# Fitting a nanobody to an ArsR-type domain

An asparagine on a target loop, approached by three hydrogen-bonding side chains at once, is the most distinctive residue of this site. It belongs to a bacterial HTH ArsR-type domain-containing protein, and the binder is a nanobody of 120 residues. All structures and effects on binding are computed from a model's view of the interface, and none is measured.

The target sequence is: MLAKKRRKIKKQQKTPKQMEHHLKGVANHRRIEILFIVAENDGVTLDSICEIMNGNIKTISEHTKKLVQSGLINKARKGRGVAHSLSPYGKRFLKFIKYF

The starting nanobody is: QVQLQESGGGLVQPGGSLRLSCAASGLTVTYHAMSWYRQAPGKERELVATTFPYTPGTQYADSVKGRFTISRDNAKNTVSLQMNSLKPEDTAVYYCNLKFLRNNVVYNYWGQGTQVTVSS

Numbering runs sequentially along each chain, without an antibody scheme. The asparagine is target N54, bonded at the start to binder Y37, T50 and K99. The binder's CDR2 loop lies over target E33, F36, E40 and M53, while CDR3 covers target N41, S48, E51 and I52. Each step is compared with the baseline, the best design up to that point.

## Step 1: L101I

Binder L101, in CDR3, rests against target N41 and I52. If L101I went into the binder, would the complex be more or less stable?

More stable, by prediction. Isoleucine keeps both contacts and adds target S48. It is just as hydrophobic as leucine but branches nearer the backbone, a shape that probably suits this spot better. L101I enters the baseline.

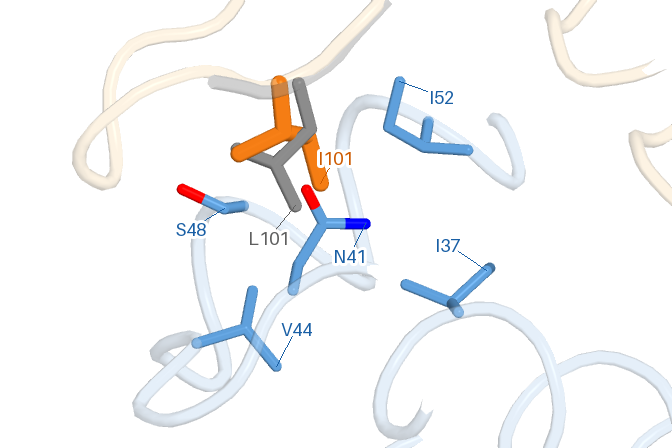
L101I near target N41, S48 and I52, with the old side chain gray, the new one orange and target residues blue. The close-ups each come from a single predicted structure, whose polar contacts are dashed; a bond that most other predictions lack is treated as absent in the text.

## Step 2: T58I and Q59I

In CDR2, binder T58 grazes target E33, and binder Q59 grazes target M53 and N54. Is a variant with T58I and Q59I expected to keep, gain or lose binding?

It is likely to lose binding, and the model cannot place it with confidence. Two nonpolar side chains may suit this largely polar edge poorly, though their effects cannot be separated. Both are dropped.

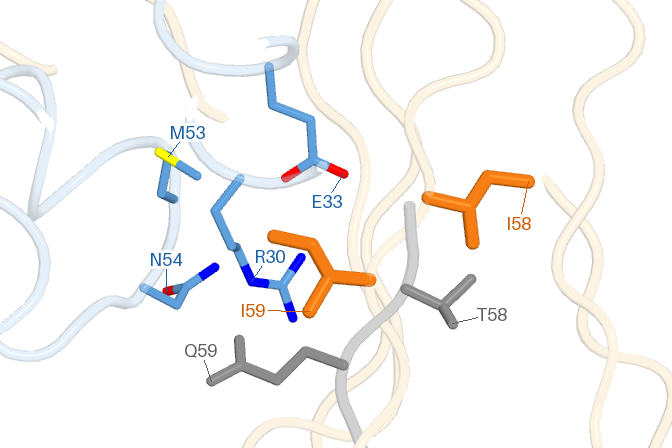
T58I and Q59I with target R30, E33, M53 and N54.

## Step 3: Y54I

Binder Y54, in CDR2, lies against target F36 and E40. How does Y54I affect recognition of the target?

Predicted recognition suffers. Isoleucine touches the same two residues, so the contacts alone do not explain the loss. In this setting, a flat aromatic ring may cover them better. The baseline keeps tyrosine.

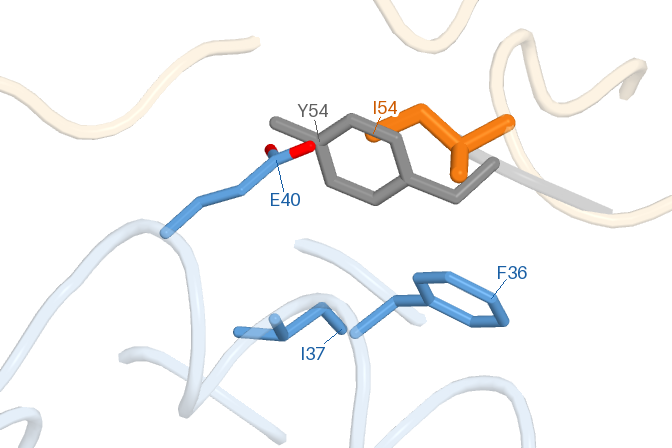
Y54I beside target F36, I37 and E40.

## Step 4: F52Y

Binder F52, also in CDR2, presses on target E33 and M53. Would F52Y make the complex more or less stable?

Less stable, in the model. Tyrosine stays on target E33 but leaves M53, and a new hydrogen bond from binder Q59 to target R30 does not compensate. The added hydroxyl may shift the ring away from the nonpolar methionine. Phenylalanine stays.

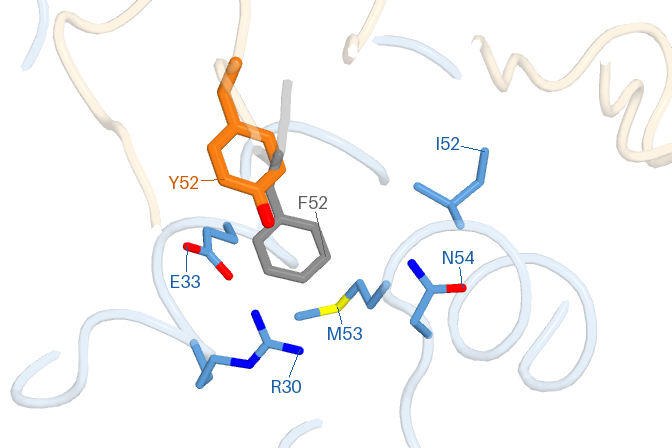
F52Y among target R30, E33, I52, M53 and N54.

## Step 5: A33T, Y54W, I101Y and N108Y

Binder A33, in CDR1, brushes target I52, and binder N108, in CDR3, now only brushes target E51. Binder Y54 covers target F36 and E40, while binder I101 meets target N41, S48 and I52. Should A33T, Y54W, I101Y and N108Y together keep, gain or lose binding?

They are expected to lose a great deal, and no reliable arrangement of the complex emerges. All four side chains grow, so crowding is plausible, but no single replacement can be blamed. None is kept.

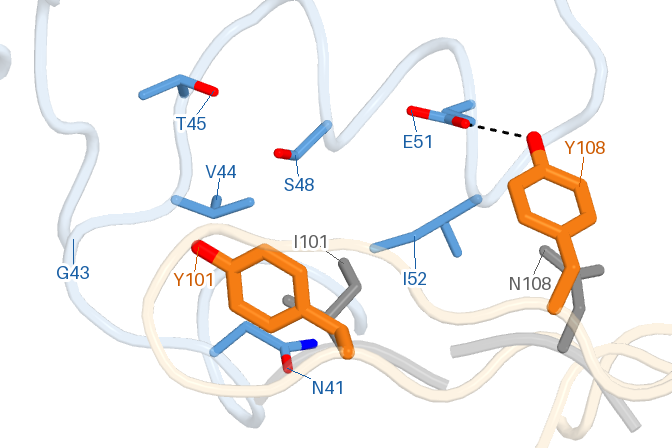
I101Y and N108Y with target N41, V44, S48, E51 and I52 among the residues drawn.

## Step 6: T55Y and N104Y

Binder T55, in CDR2, touches target F36. Binder N104, in CDR3, hydrogen-bonds to the backbone of target G43 and T45, rests on target V44, and bonds to target S48 through its own backbone. What do T55Y and N104Y do to recognition?

Predicted recognition suffers badly, and the binder's position becomes uncertain. Tyrosine cannot readily copy the short-range bonds of an asparagine amide, and either ring may be too bulky. The baseline is unchanged.

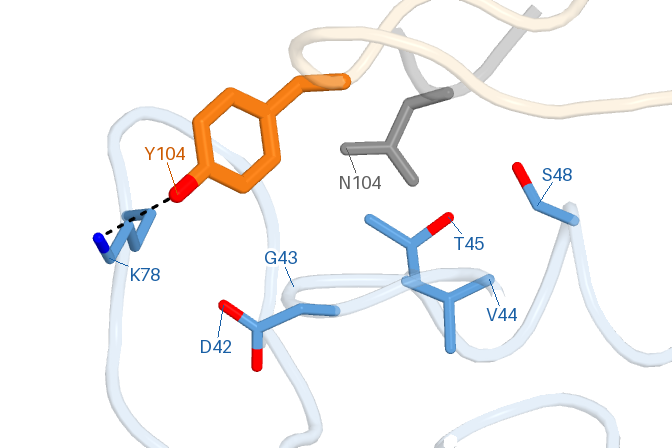
N104Y near target G43, V44, T45 and S48.

## Step 7: P53N and Y54T

In CDR2, binder P53 leans on target I52, and binder Y54 on target F36 and E40. With P53N and Y54T, would the complex be more or less stable?

Less stable, as computed. The asparagine finds no lasting partner, and the threonine holds target E40 but loses F36. Binder H32 and K99 pick up target I52, while binder I101 loses target S48. Reduced nonpolar cover on target F36 may contribute. The pair is discarded.

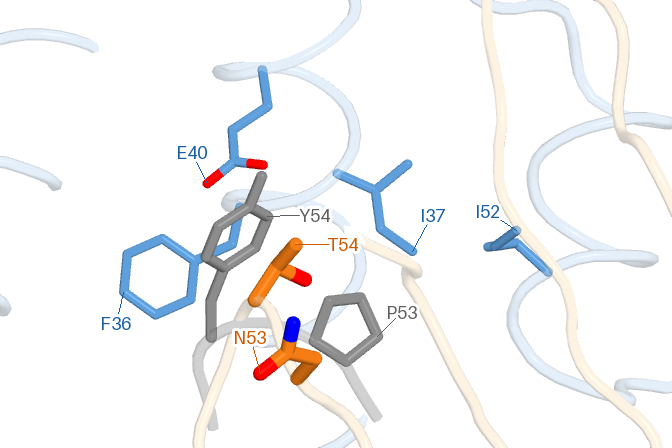
P53N and Y54T with target F36, I37, E40 and I52.

## Step 8: F52I, P53W, K99R and V106T

Binder F52 contacts target E33 and M53, and binder P53 contacts target I52. In CDR3, binder K99 hydrogen-bonds to target N54, and binder V106 sits against target S48 and E51. Is the variant with F52I, P53W, K99R and V106T expected to keep, gain or lose binding?

It is likely to lose binding, with no trustworthy docking to inspect. Contacts in two loops are disturbed at once, so the cause remains open. The baseline takes none of them.

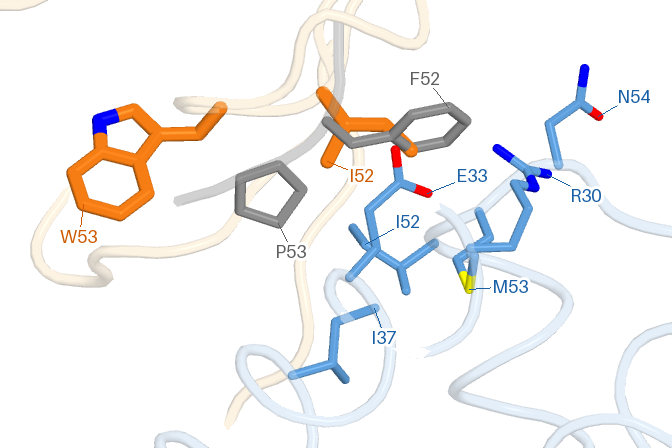
F52I and P53W with target E33, I37, I52 and M53 among the residues drawn.

## Step 9: Y54N and G57V

Binder Y54 lies on target F36 and E40, and binder G57, further along CDR2, skims target E33. How well is the target recognised after Y54N and G57V?

Far less well, by prediction, and the model settles on no dependable placement. Asparagine offers little nonpolar surface to target F36, and valine may strain a backbone shape that glycine allows. Either could matter, and both are left out.

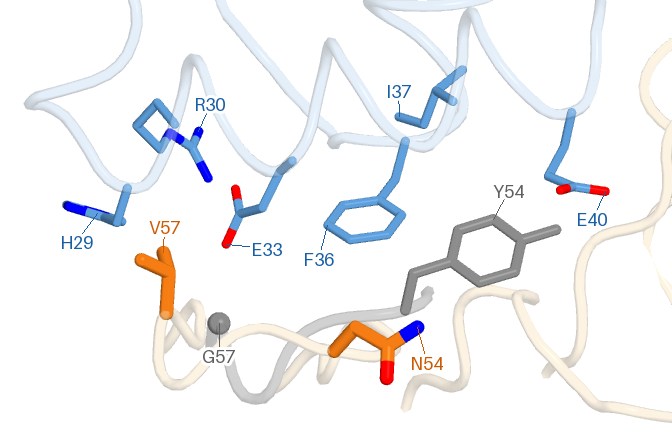
Y54N and G57V, laid onto the earlier design's pose, near target E33, F36 and E40.

## Step 10: T30K, A33V, P53S and Y54I

Binder T30, in CDR1, has no regular partner. Binder A33 brushes target I52, binder P53 rests on it, and binder Y54 covers target F36 and E40. Would T30K, A33V, P53S and Y54I leave the complex more or less stable?

More stable, according to the model. The valine settles onto target I52, the serine makes no lasting contact, the lysine grazes target E40, and the isoleucine retains target F36 and E40. Binder Y31 gains target I37 and E40, and binder K99 gains target I52. Binder F52 loses target M53, and binder N104 loses its backbone bond to target S48.

Closer seating of CDR1 may explain the gain. Y54I is unfavorable alone in step 3, so its companions apparently offset its cost or change its surroundings. All four join the baseline.

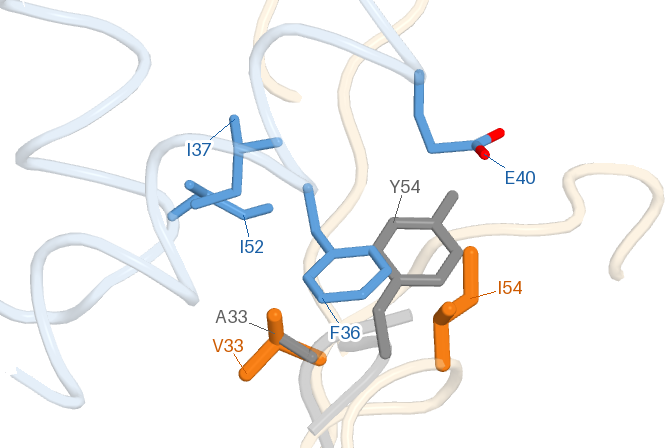
Y54I and A33V with target F36, I37, E40 and I52.

## Step 11: N108R

Binder N108 makes only glancing contact with target E51. Is N108R expected to keep, gain or lose binding?

It is likely to keep about the same binding. Arginine lies against target E51 and forms a salt bridge with it, and binder K99 also gains contact there. The charge pair may earn little because water competes for both partners. Asparagine remains.

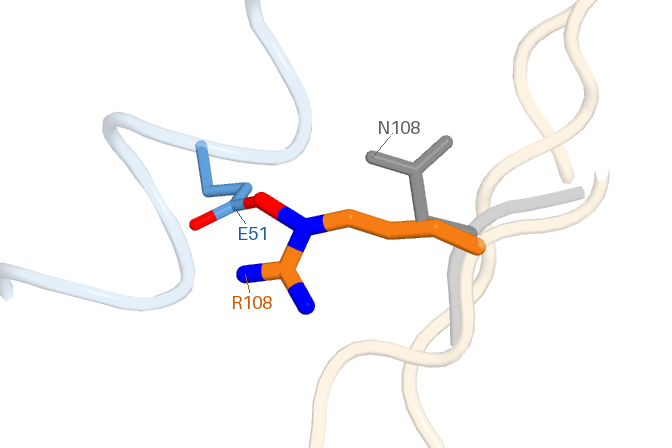
N108R beside target E51.

## Step 12: P56G and V105R

Neither binder P56, in CDR2, nor binder V105, in CDR3, touches the target consistently. What effect do P56G and V105R have on recognition?

Predicted recognition improves. The new residues also stay clear of the target, but binder Y31 and T55 both gain hydrogen bonds to target E33, and T55 nestles against it. Glycine may free CDR2 to bring the neighboring threonine closer, although the contribution of V105R cannot be separated. Both are carried forward.

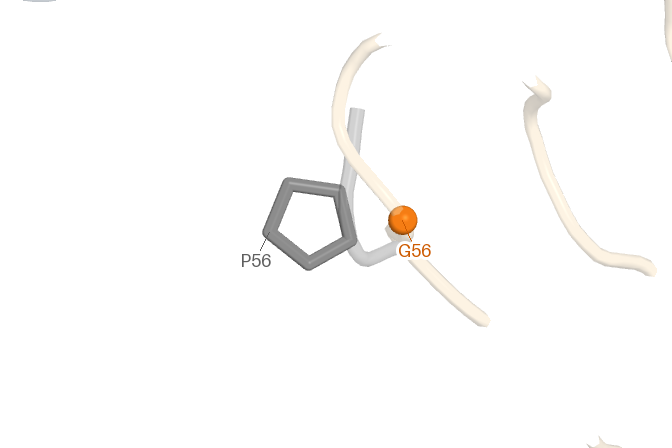
P56G, with no target residue close enough to be drawn.

## Step 13: F100L

Binder F100, in CDR3, only skims target I52. If F100L went in, would the complex be more or less stable?

Much less stable, as modelled. Leucine skims the same residue, but binder Y31 loses its bond to target E33 and its hold on target I37 and E40. New hydrogen bonds from binder N104 to target G43 and S48, and from binder N108 to target E51, do not compensate. The phenylalanine ring may support CDR1 from within the binder, and it is retained.

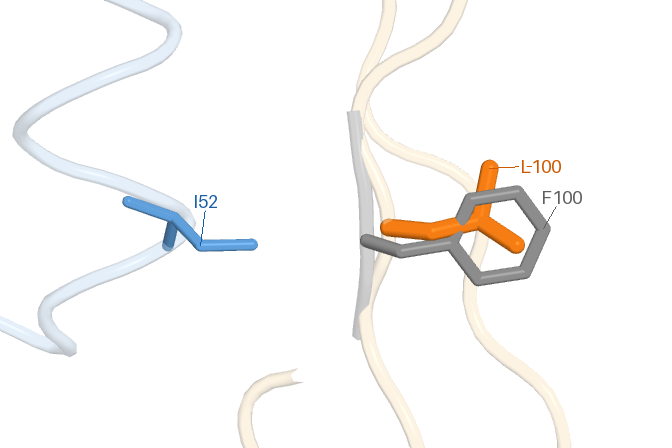
F100L near target I52.

## Step 14: Y107E

Binder Y107, in CDR3, has no persistent target contact. Should Y107E keep, gain or lose binding?

It is predicted to keep it. Glutamate finds no partner either, which suggests that this position lies outside the working interface. The baseline keeps tyrosine.

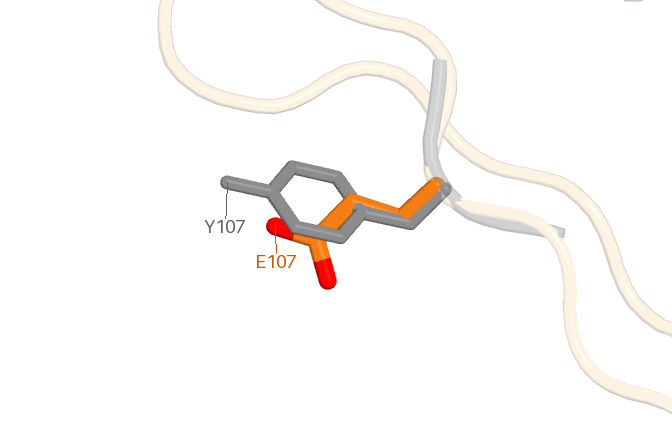
Y107E, with no target residue within drawing range.

## Step 15: F100L and N108S

Binder F100 lightly touches target I52, and binder N108 lightly touches target E51. How does recognition respond to F100L with N108S?

It suffers heavily in the prediction. Leucine still grazes target I52, serine has no steady partner, and binder N104 gains bonds to target T45 and S48. Binder Y31 again loses its links to target E33, I37 and E40. This echoes step 13, making F100L the likely cause. Neither is adopted.

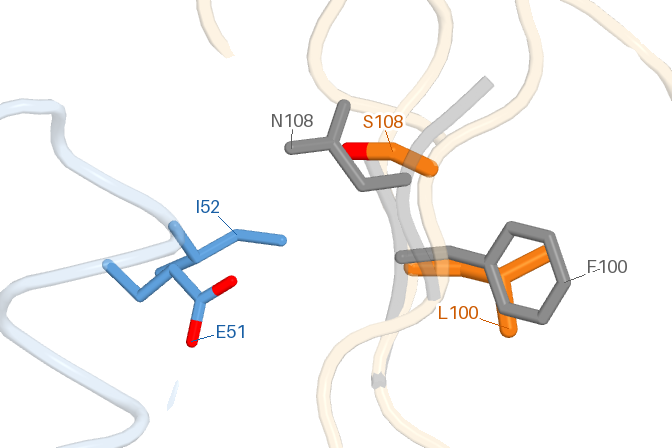
F100L and N108S with target E51 and I52.

## Step 16: V33A

Binder V33 sits against target I52. Would V33A, restoring the starting residue, make the complex more or less stable?

Less stable, by computation. Alanine loses that contact, and although binder H32 and V106 reach target I52 and binder N108 bonds to target E51, binder Y31 gives up its links to target E33, I37 and E40. This isolates a benefit of valine, whose extra methyl groups probably help seat CDR1. Valine stays.

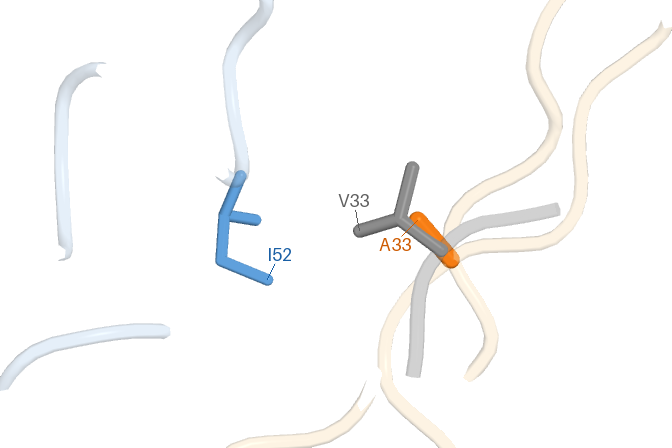
V33A beside target I52.

## Step 17: N103D

Binder N103, in CDR3, makes no sustained contact with the target. Is N103D expected to keep, gain or lose binding?

It is likely to keep it. Aspartate is similar in size and also lacks a partner, so its charge seems to matter little here. The baseline stands.

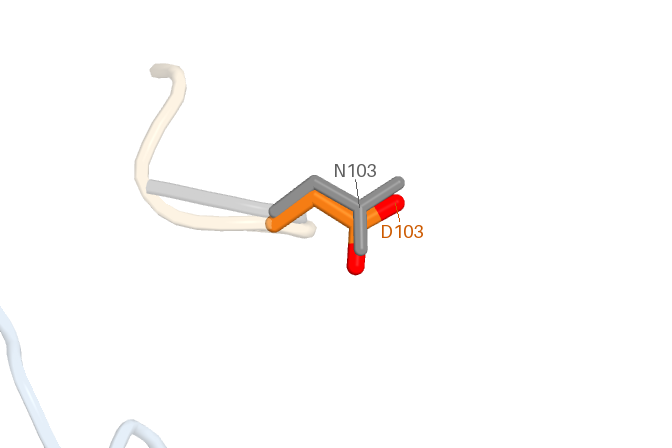
N103D, with no target residue near enough to be drawn.

## What the target wants from a binder

The best design is the baseline from step 12, carrying T30K, A33V, P53S, Y54I, P56G, L101I and V105R. Its predicted binding is far better than that of the starting nanobody, with moderate confidence in the modelled interface.

Its sequence is: QVQLQESGGGLVQPGGSLRLSCAASGLTVKYHVMSWYRQAPGKERELVATTFSITGGTQYADSVKGRFTISRDNAKNTVSLQMNSLKPEDTAVYYCNLKFIRNNRVYNYWGQGTQVTVSS

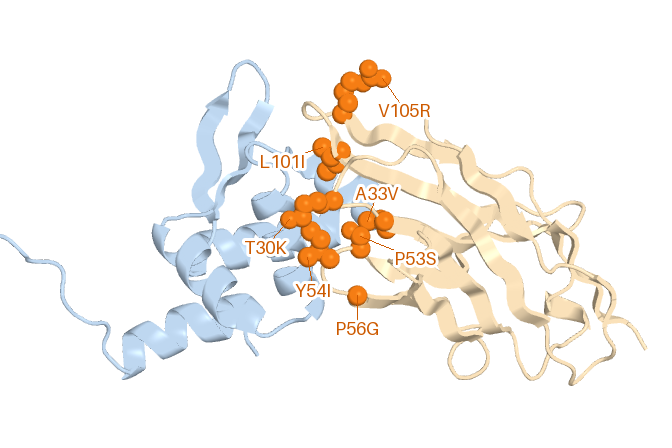
The final complex, with the target pale blue, the binder pale orange and side chains that differ from the start as orange spheres.

The predictions favor compact, branched hydrophobic side chains around target I52, supplied by binder V33 and I101. Binder Y31 spans target F36, I37, E40 and I52, and joins binder T55 in hydrogen-bonding to target E33. Binder F100 appears to hold Y31 in place despite hardly meeting the target itself.

In CDR2, the models prefer phenylalanine to tyrosine at binder position 52, against target E33 and M53. Binder position 54 appears to need nonpolar surface for target F36: tyrosine beats isoleucine as a lone choice, while isoleucine serves in the final combination. Target N54 takes polar partners, here binder S35, Y37 and K99, with binder L47 alongside, and binder V106 covers target S48 and E51.

The predictions argue against shrinking binder V33 or F100, introducing several bulky rings at once, or pairing a small polar residue at binder position 54 with the neighboring changes tried here. Adding charge at binder positions 103, 107 or 108 brings no clear computed gain, even when a salt bridge forms.